# Recognising a strand edge and its nonpolar flanks

An exposed β-strand offers backbone hydrogen bonds that almost any extended peptide could satisfy. To recognise one particular edge, a binder must also fit the side chains around it, here a mixture of aromatic, aliphatic and charged groups. The target is a purine catabolism PurC-like domain-containing protein from Weizmannia acidilactici, and its partner is a 90-residue minibinder.

Target sequence: MVTLEKLVELPAFSRIALVAGKAGISRAVAGVNVTESVDWAQFFKPNELLVTIGISMANDPEKLTEMVKFAFQRHAAGIVINTGPYIPEIPLKVFQFADVHHFPVFQMPWELRVADLIKITVQFLMMEQHRQTLAQQTLVELLFNPGLDKEHIQN

Starting binder: SNFPDPVNRIIEIVRDLFFPDKELDDVWDNILMLSVVVEDNIVYLTIIFIDDDGDIYPVQAEVGILADVDEMTYTVYKLVDGEFVEIDVN

Backbone model:
């Protein structure tokens, strides 16, 4: 199981700051969701890290606050807000909500590309699935060949 | 650990089917939502995008991850009359 704590250790996250909800960093993360509104919420899945540039919420801090609350209610792992021309700063109400509910909020600088973050995150999640599958296959091989590694087991 | 890029591949498929004159990076301007979840050795993708006429299209894909395979299998669906129907992408 991948957690946000593990995910943010990737070099791609070195310039992405965890700015609120730090107590929630152990939340499971299974995916990412790039979205600008709740209009497509029927397609949201649990344990997604949401990512937004805020184009539909430009100069409307109440809309951004409601998006953050909605993401929490839909069991998102956290939210990445790409701050720039649409969202120049994250509203205080977002920090307050996130800290109370232990819901991780990240700030991403505008020069970082959302597409690159998505690709790197998905690759990491796929690699972790592959690593888990290889570990399970190794355990099955040891069970089928009990005499092959008996000396390591006794020690 | 050199997996193909399923997000890039699905964006290519969307570009080829709906935006054949666009550069790959420019297709992102038409995406309203992109969901990618990795679970049980499957990558689940959902893309909601808007074409130049303002019509909205959901596309879903399932991409299998196999432990010792250098390539992935892709099954792609689009919404037709309320049902997701598999489409031929090869």
């Amino acid at each position: 199981m991948v957690t946000l704590e593990k995910l943010v250790e990737l070099p791609a996250f070195s310039r992405i700051a965890l700015v609120a909800g730090k107590a929630g960093i152990s939340r499971a993360v299974a995916g990412v969701n790039v979205t600008e509104s709740v209009d497509w919420a029927q397609f949201f899945k649990p344990n997604e890290l949401l990512v937004t540039i805020g184009i539909s919420m430009a100069n409307d801090p109440e809309k951004l606050t409601e998006m953050v609350k909605f993401a929490f209610q839909r069991h998102a792992a956290g939210i990445v807000i790409n701050t720039g021309p649409y969202i120049p700063e994250i509203p205080l109400k977002v920090f307050q909500f996130a800290d109370v509910h232990h819901f991780p909020v990240f700030q991403m600088p505008w020069e970082l590309r959302v597409a690159d973050l998505i690709k790197i995150t998905v690759q990491f999640l796929m690699m972790e699935q592959h690593r888990q599958t290889l570990a399970q296959q190794t355990l099955v091989e040891l069970l089928f060949n009990p005499g092959l590694d008996k000396e390591h087991i006794q020690n | 650990s050199n997996f193909p890029d399923p997000v890039n591949r699905i964006i290519e498929i969307v570009r080829d089917l709906f935006f054949p004159d666009k550069e790959l990076d420019d297709v992102w301007d038409n995406i309203l939502m992109l969901s990618v979840v990795v679970e049980d050795n499957i990558v689940y993708l959902t893309i909601i995008f808007i074409d130049d006429d303002g019509d909205i299209y959901p596309v879903q894909a399932e991409v299998g991850i196999l432990a010792d395979v250098d390539e992935m299998t892709y099954t792609v669906y689009k919404l037709v009359d309320g049902e997701f129907v598999e489409i031929d992408v090869n």

All structures and outcomes here are a model's predictions, plausible but untested by experiment. Each candidate is made from, and compared with, the best design so far, called the incumbent. Changes always refer to the binder.

## S1->H

The S1->H variant shows essentially unchanged predicted binding. Neither serine nor histidine makes a lasting target contact from this terminal loop, and the starting design remains the incumbent.

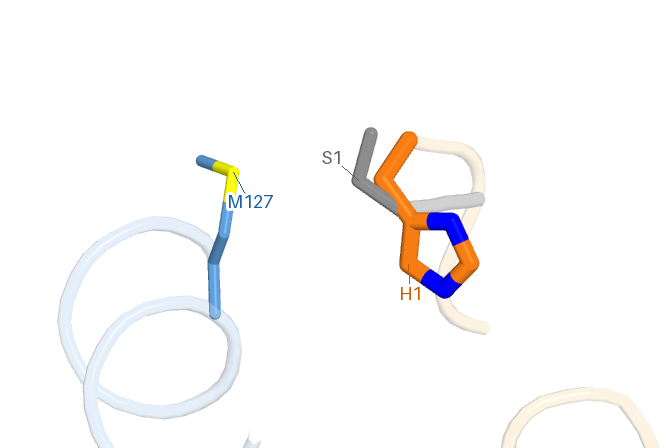
S1->H near target M127, with the old side chain gray, the new one orange and target residues blue. Each close-up shows one of several predicted models, with close polar atoms joined by dashes; the discussion ignores those that don't recur across predictions.

## D25->N, V36->G and A67->Y

Under D25->N, V36->G and A67->Y, interaction with the target is predicted to be disfavoured. Glycine in the binder's first strand keeps the backbone hydrogen bond to target V32 but loses valine's packing against target V122. New contacts, including a hydrogen bond from binder N25 to target R113 and packing of binder Y67 against target H130, do not rescue the candidate. A more flexible, less well packed strand is a plausible cause, and the changes are dropped.

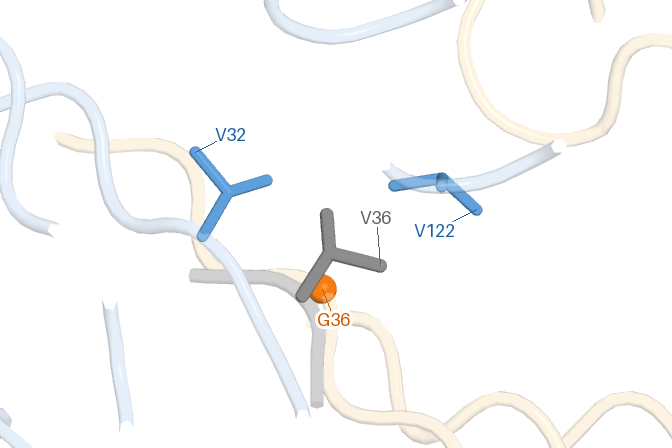
V36->G with target V32 and V122.

## L34->N, V38->A and I48->V

With L34->N, V38->A and I48->V, the binder's modelled hold loosens greatly. In the incumbent, L34 and V38 pair through their backbones with target V34 and A30, and the V38 side chain meets target L125, M126 and Q129. The discarded candidate cannot be placed reliably, so its contacts are unknown. Removing nonpolar bulk from the pairing strand may be responsible, but no change is isolated.

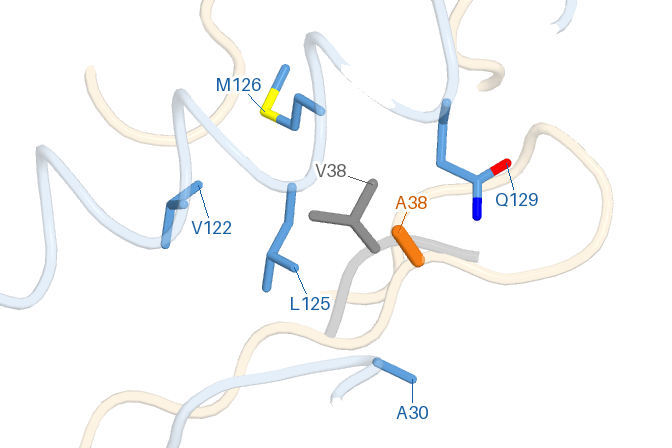
V38->A with target A30, V122, L125, M126 and Q129.

## L32->V

With L32->V in place, the target is expected to be engaged about as well as by the incumbent, which stays. Both side chains rest against target W40 from the first strand, suggesting that the indole accepts a somewhat smaller aliphatic partner.

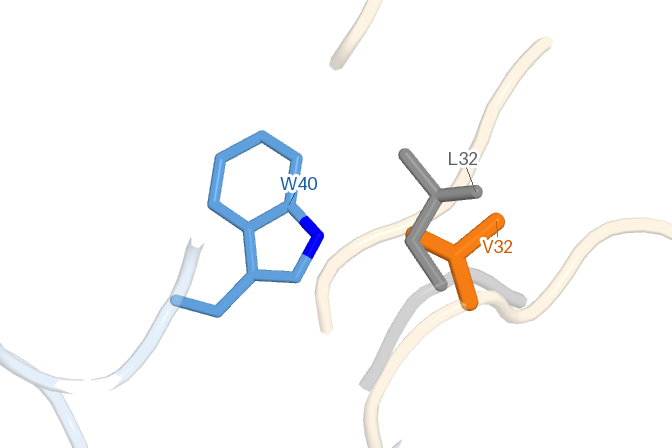
L32->V beside target W40.

## S35->Y

The S35->Y variant is predicted to be about as good a binder as the incumbent. This first-strand position trades a hydrogen bond to target E48 for packing against target N33 and K45, while binder V37 loses its contacts with target K45 and E48. Gains and losses apparently cancel, and serine is retained.

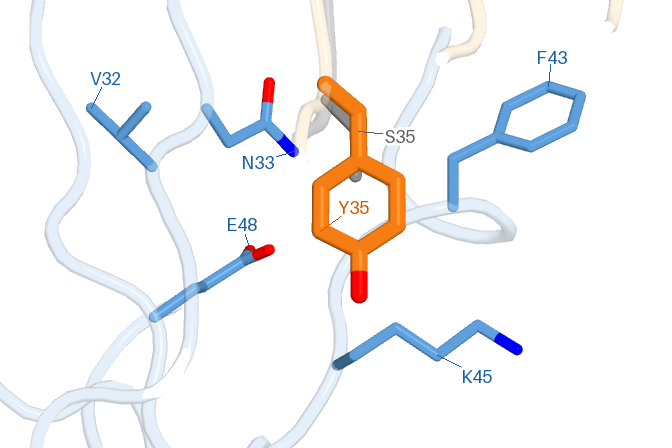
S35->Y among target V32, N33, F43, K45 and E48.

## F3->M, D25->S and Y44->F

Consider F3->M, D25->S and Y44->F. Computed affinity is neither appreciably raised nor lowered. Methionine gives up the packing of binder F3 against target M126, M127 and H130, while binder position 25 stays free of steady contact and position 44 still only grazes target K45. The ring in the N-terminal loop therefore seems dispensable in this setting. The incumbent stands.

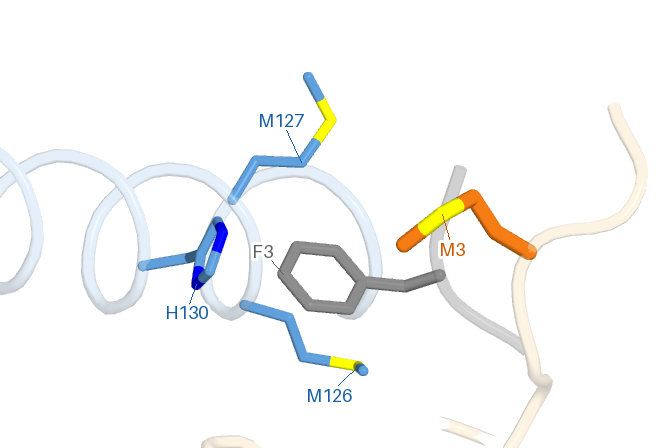
F3->M with target M126, M127 and H130.

## I48->A

The I48->A variant shows improved predicted binding and becomes the incumbent. From the second strand, isoleucine touches target W40 and F43, whereas alanine reaches only W40. Elsewhere, binder V7 gains contact with target K119, and binder I65 and L66 with target H130, although binder M33 loses target F44. Isoleucine may crowd the aromatic patch, so that trimming it lets the binder settle better.

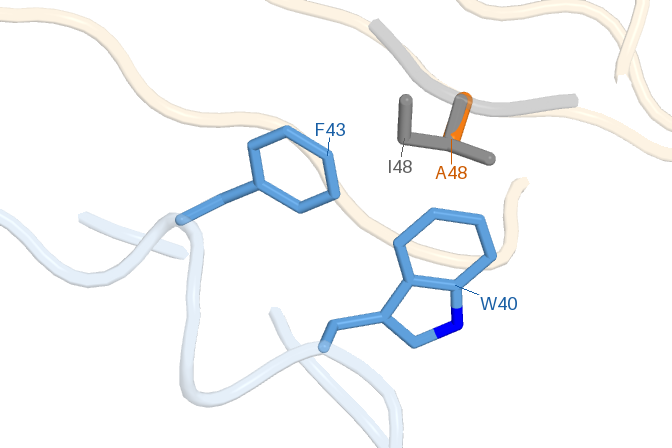
I48->A facing target W40 and F43.

## L32->F, S35->F and N41->Y

Under L32->F, S35->F and N41->Y, the modelled interaction is strongly disfavoured. Rings replace the leucine beside target W40 and the hydrogen-bonding partners of target E48 and T133, and no dependable bound arrangement emerges. Since tyrosine is tolerated at binder position 35 in the starting design, the combined bulk may matter more than that one ring. None is kept.

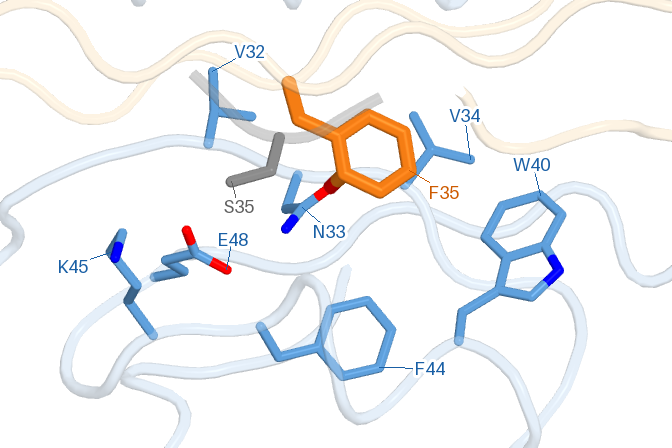
S35->F with target N33, W40, F44, K45 and E48 among the residues drawn.

## P4->I

With P4->I, the predicted hold on the target is about the same. Either residue supplies a nonpolar contact from the N-terminal loop to target M126, and proline stays.

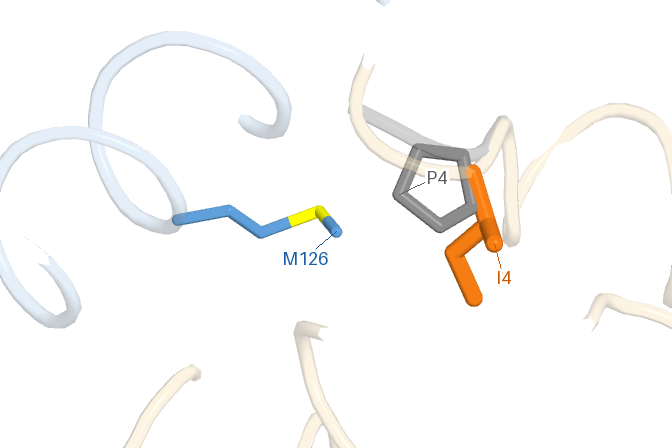
P4->I beside target M126.

## L32->A, D40->E and V43->K

With L32->A, D40->E and V43->K in place, the target is engaged far worse in the model than by the incumbent. Alanine still touches target W40, and glutamate adds a hydrogen bond to target T133. Lysine in the second strand, however, loses valine's contact with target M126, and binder F3 leaves that region too. A charge introduced at a nonpolar contact is the likeliest liability, though it is not tested alone. The candidate is set aside.

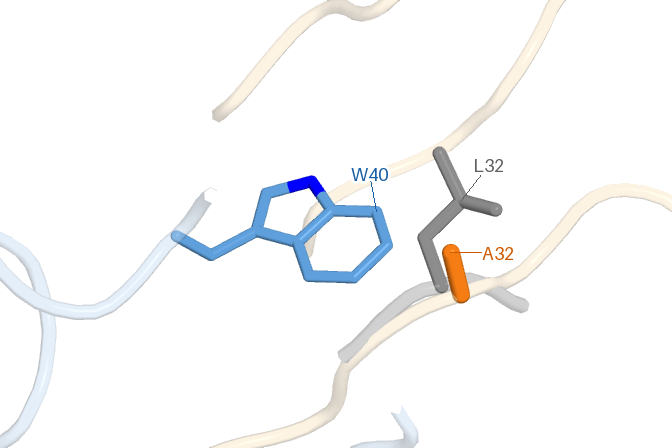
L32->A beside target W40.

## F3->L, L32->G and N41->G

The variant carrying F3->L, L32->G and N41->G is predicted to be a far worse binder than the incumbent. Leucine fails to keep the phenylalanine's contacts, binder G32 exchanges packing for a backbone hydrogen bond to target W40, and binder G41 loses the hydrogen bond to target T133. The binder shifts, and its first helix loses contact with target K119, V122 and M126. The glycines may loosen both ends of the pairing strand. These changes also lapse.

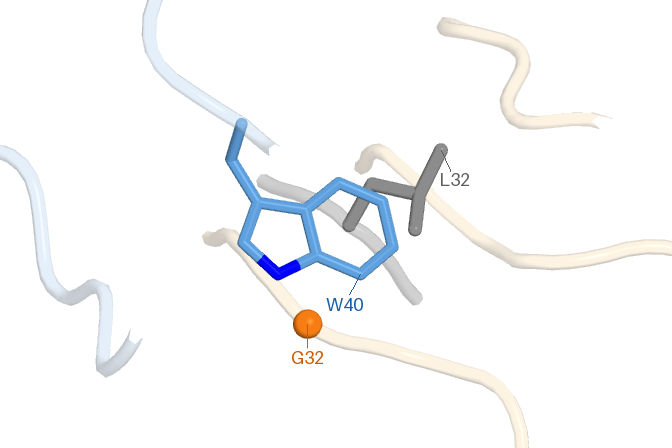
L32->G and target W40, with the old binder superimposed on the new pose.

## F3->Y, V37->Y and V80->E

Consider F3->Y, V37->Y and V80->E. Expected affinity is about level with that of the incumbent, which remains. Binder Y3 gains a hydrogen bond to target H130 but loses target M126. In the first strand, binder Y37 keeps target K45 while giving up target A30 and E48. Binder position 80 makes no stable contact either way, and the exchanges appear to balance.

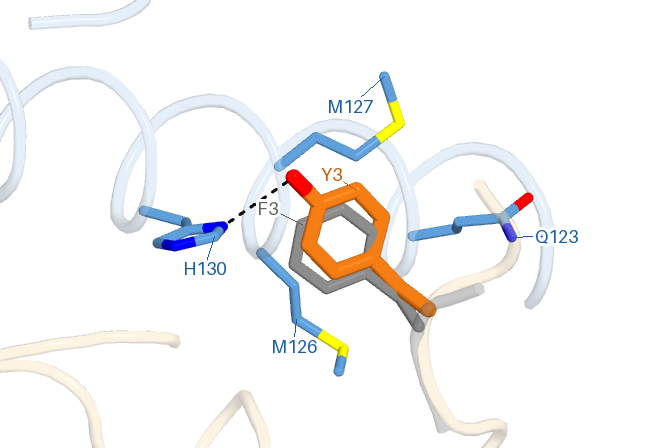
F3->Y with target Q123, M126, M127 and H130.

## F3->Q, D5->P and V38->F

The variant with F3->Q, D5->P and V38->F shows greatly reduced predicted binding and is not retained. Neither new loop residue holds a target contact. Binder F38 preserves the backbone bond to target A30, but its packing moves from target Q129 toward V122. The pose changes, separating binder V7 from target K119 and V122, and binder W28 from target A115. The ring may be too large for the space that valine occupies.

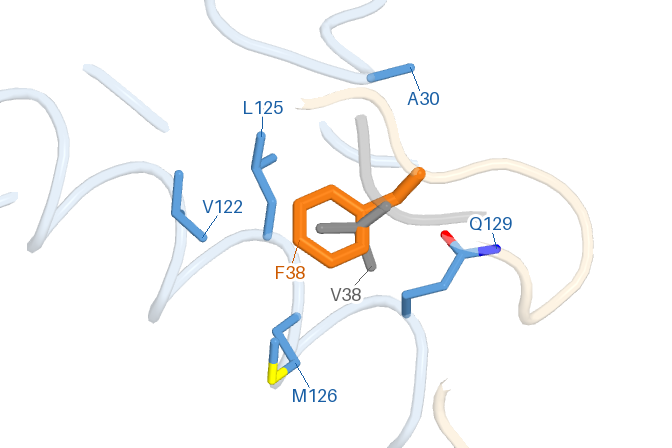
V38->F with target A30, V122, L125, M126 and Q129.

## P6->V

Under P6->V, interaction is computed to be disfavoured, so proline is kept. Valine loses the contact with target M126, and binder V7 and W28 also part from the target helix. Because both residues are nonpolar, proline's advantage probably lies in its shape and its restraint of the backbone at the start of the binder's first helix.

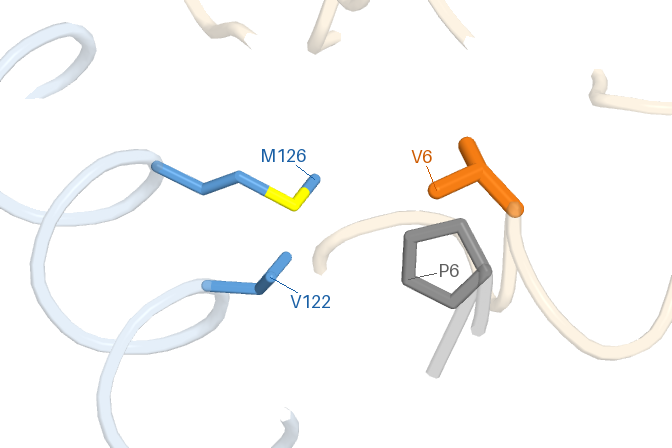
P6->V with target V122 and M126.

## V37->Y, A48->V and P58->V

With V37->Y, A48->V and P58->V, the predicted hold tightens, and all three changes are carried forward. Binder Y37 lies against target A30 and K45 but does not retain the contact with target E48. Binder V48 reaches target F43 as well as W40, and V58 in the third strand adds an F43 contact that proline lacks. Binder M33 also regains target F44. Fuller coverage of the aromatic patch is a reasonable explanation, although the credit cannot be divided among the changes.

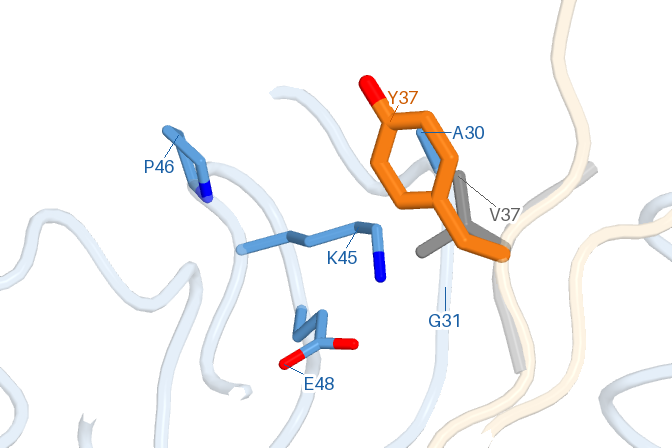
V37->Y with target A30, G31, K45, P46 and E48.

## The resulting design

This candidate is the best overall and is predicted to bind far better than the starting design. Its net changes are V37->Y, I48->V and P58->V.

Final binder: SNFPDPVNRIIEIVRDLFFPDKELDDVWDNILMLSVYVEDNIVYLTIVFIDDDGDIYVVQAEVGILADVDEMTYTVYKLVDGEFVEIDVN

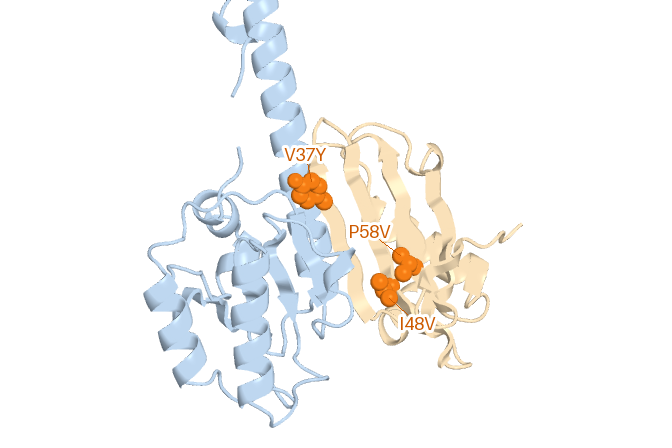
The final complex, with the target pale blue, the binder pale orange and side chains that differ from the start as orange spheres.

## What this target asks of a binder

The predictions favour a strand in which binder L34, V36 and V38 pair with the backbone of target V34, V32 and A30. On one flank, compact nonpolar side chains at binder positions 7, 36, 38 and 43, together with proline at 6, fit the target helix around V122 and M126. Binder S35 and N41 add hydrogen bonds to target E48 and T133, though the former can be traded for packing.

On the other flank, target W40 and F43 are best served by aliphatic partners: leucine or valine at binder position 32, methionine at 33, and valines at 48 and 58, the last two in a design that also carries Y37. At binder position 48, fit seems to matter more than bulk, since alanine outperforms isoleucine. Binder positions 1, 3 and 4 tolerate some variation.

The predictions argue against replacing binder P6 with valine. Less certainly, because these changes come in combinations, they also disfavour glycine in or near the pairing strand, asparagine at binder position 34, a much smaller or larger residue at 38, lysine at 43, and several new rings crowded along the paired edge.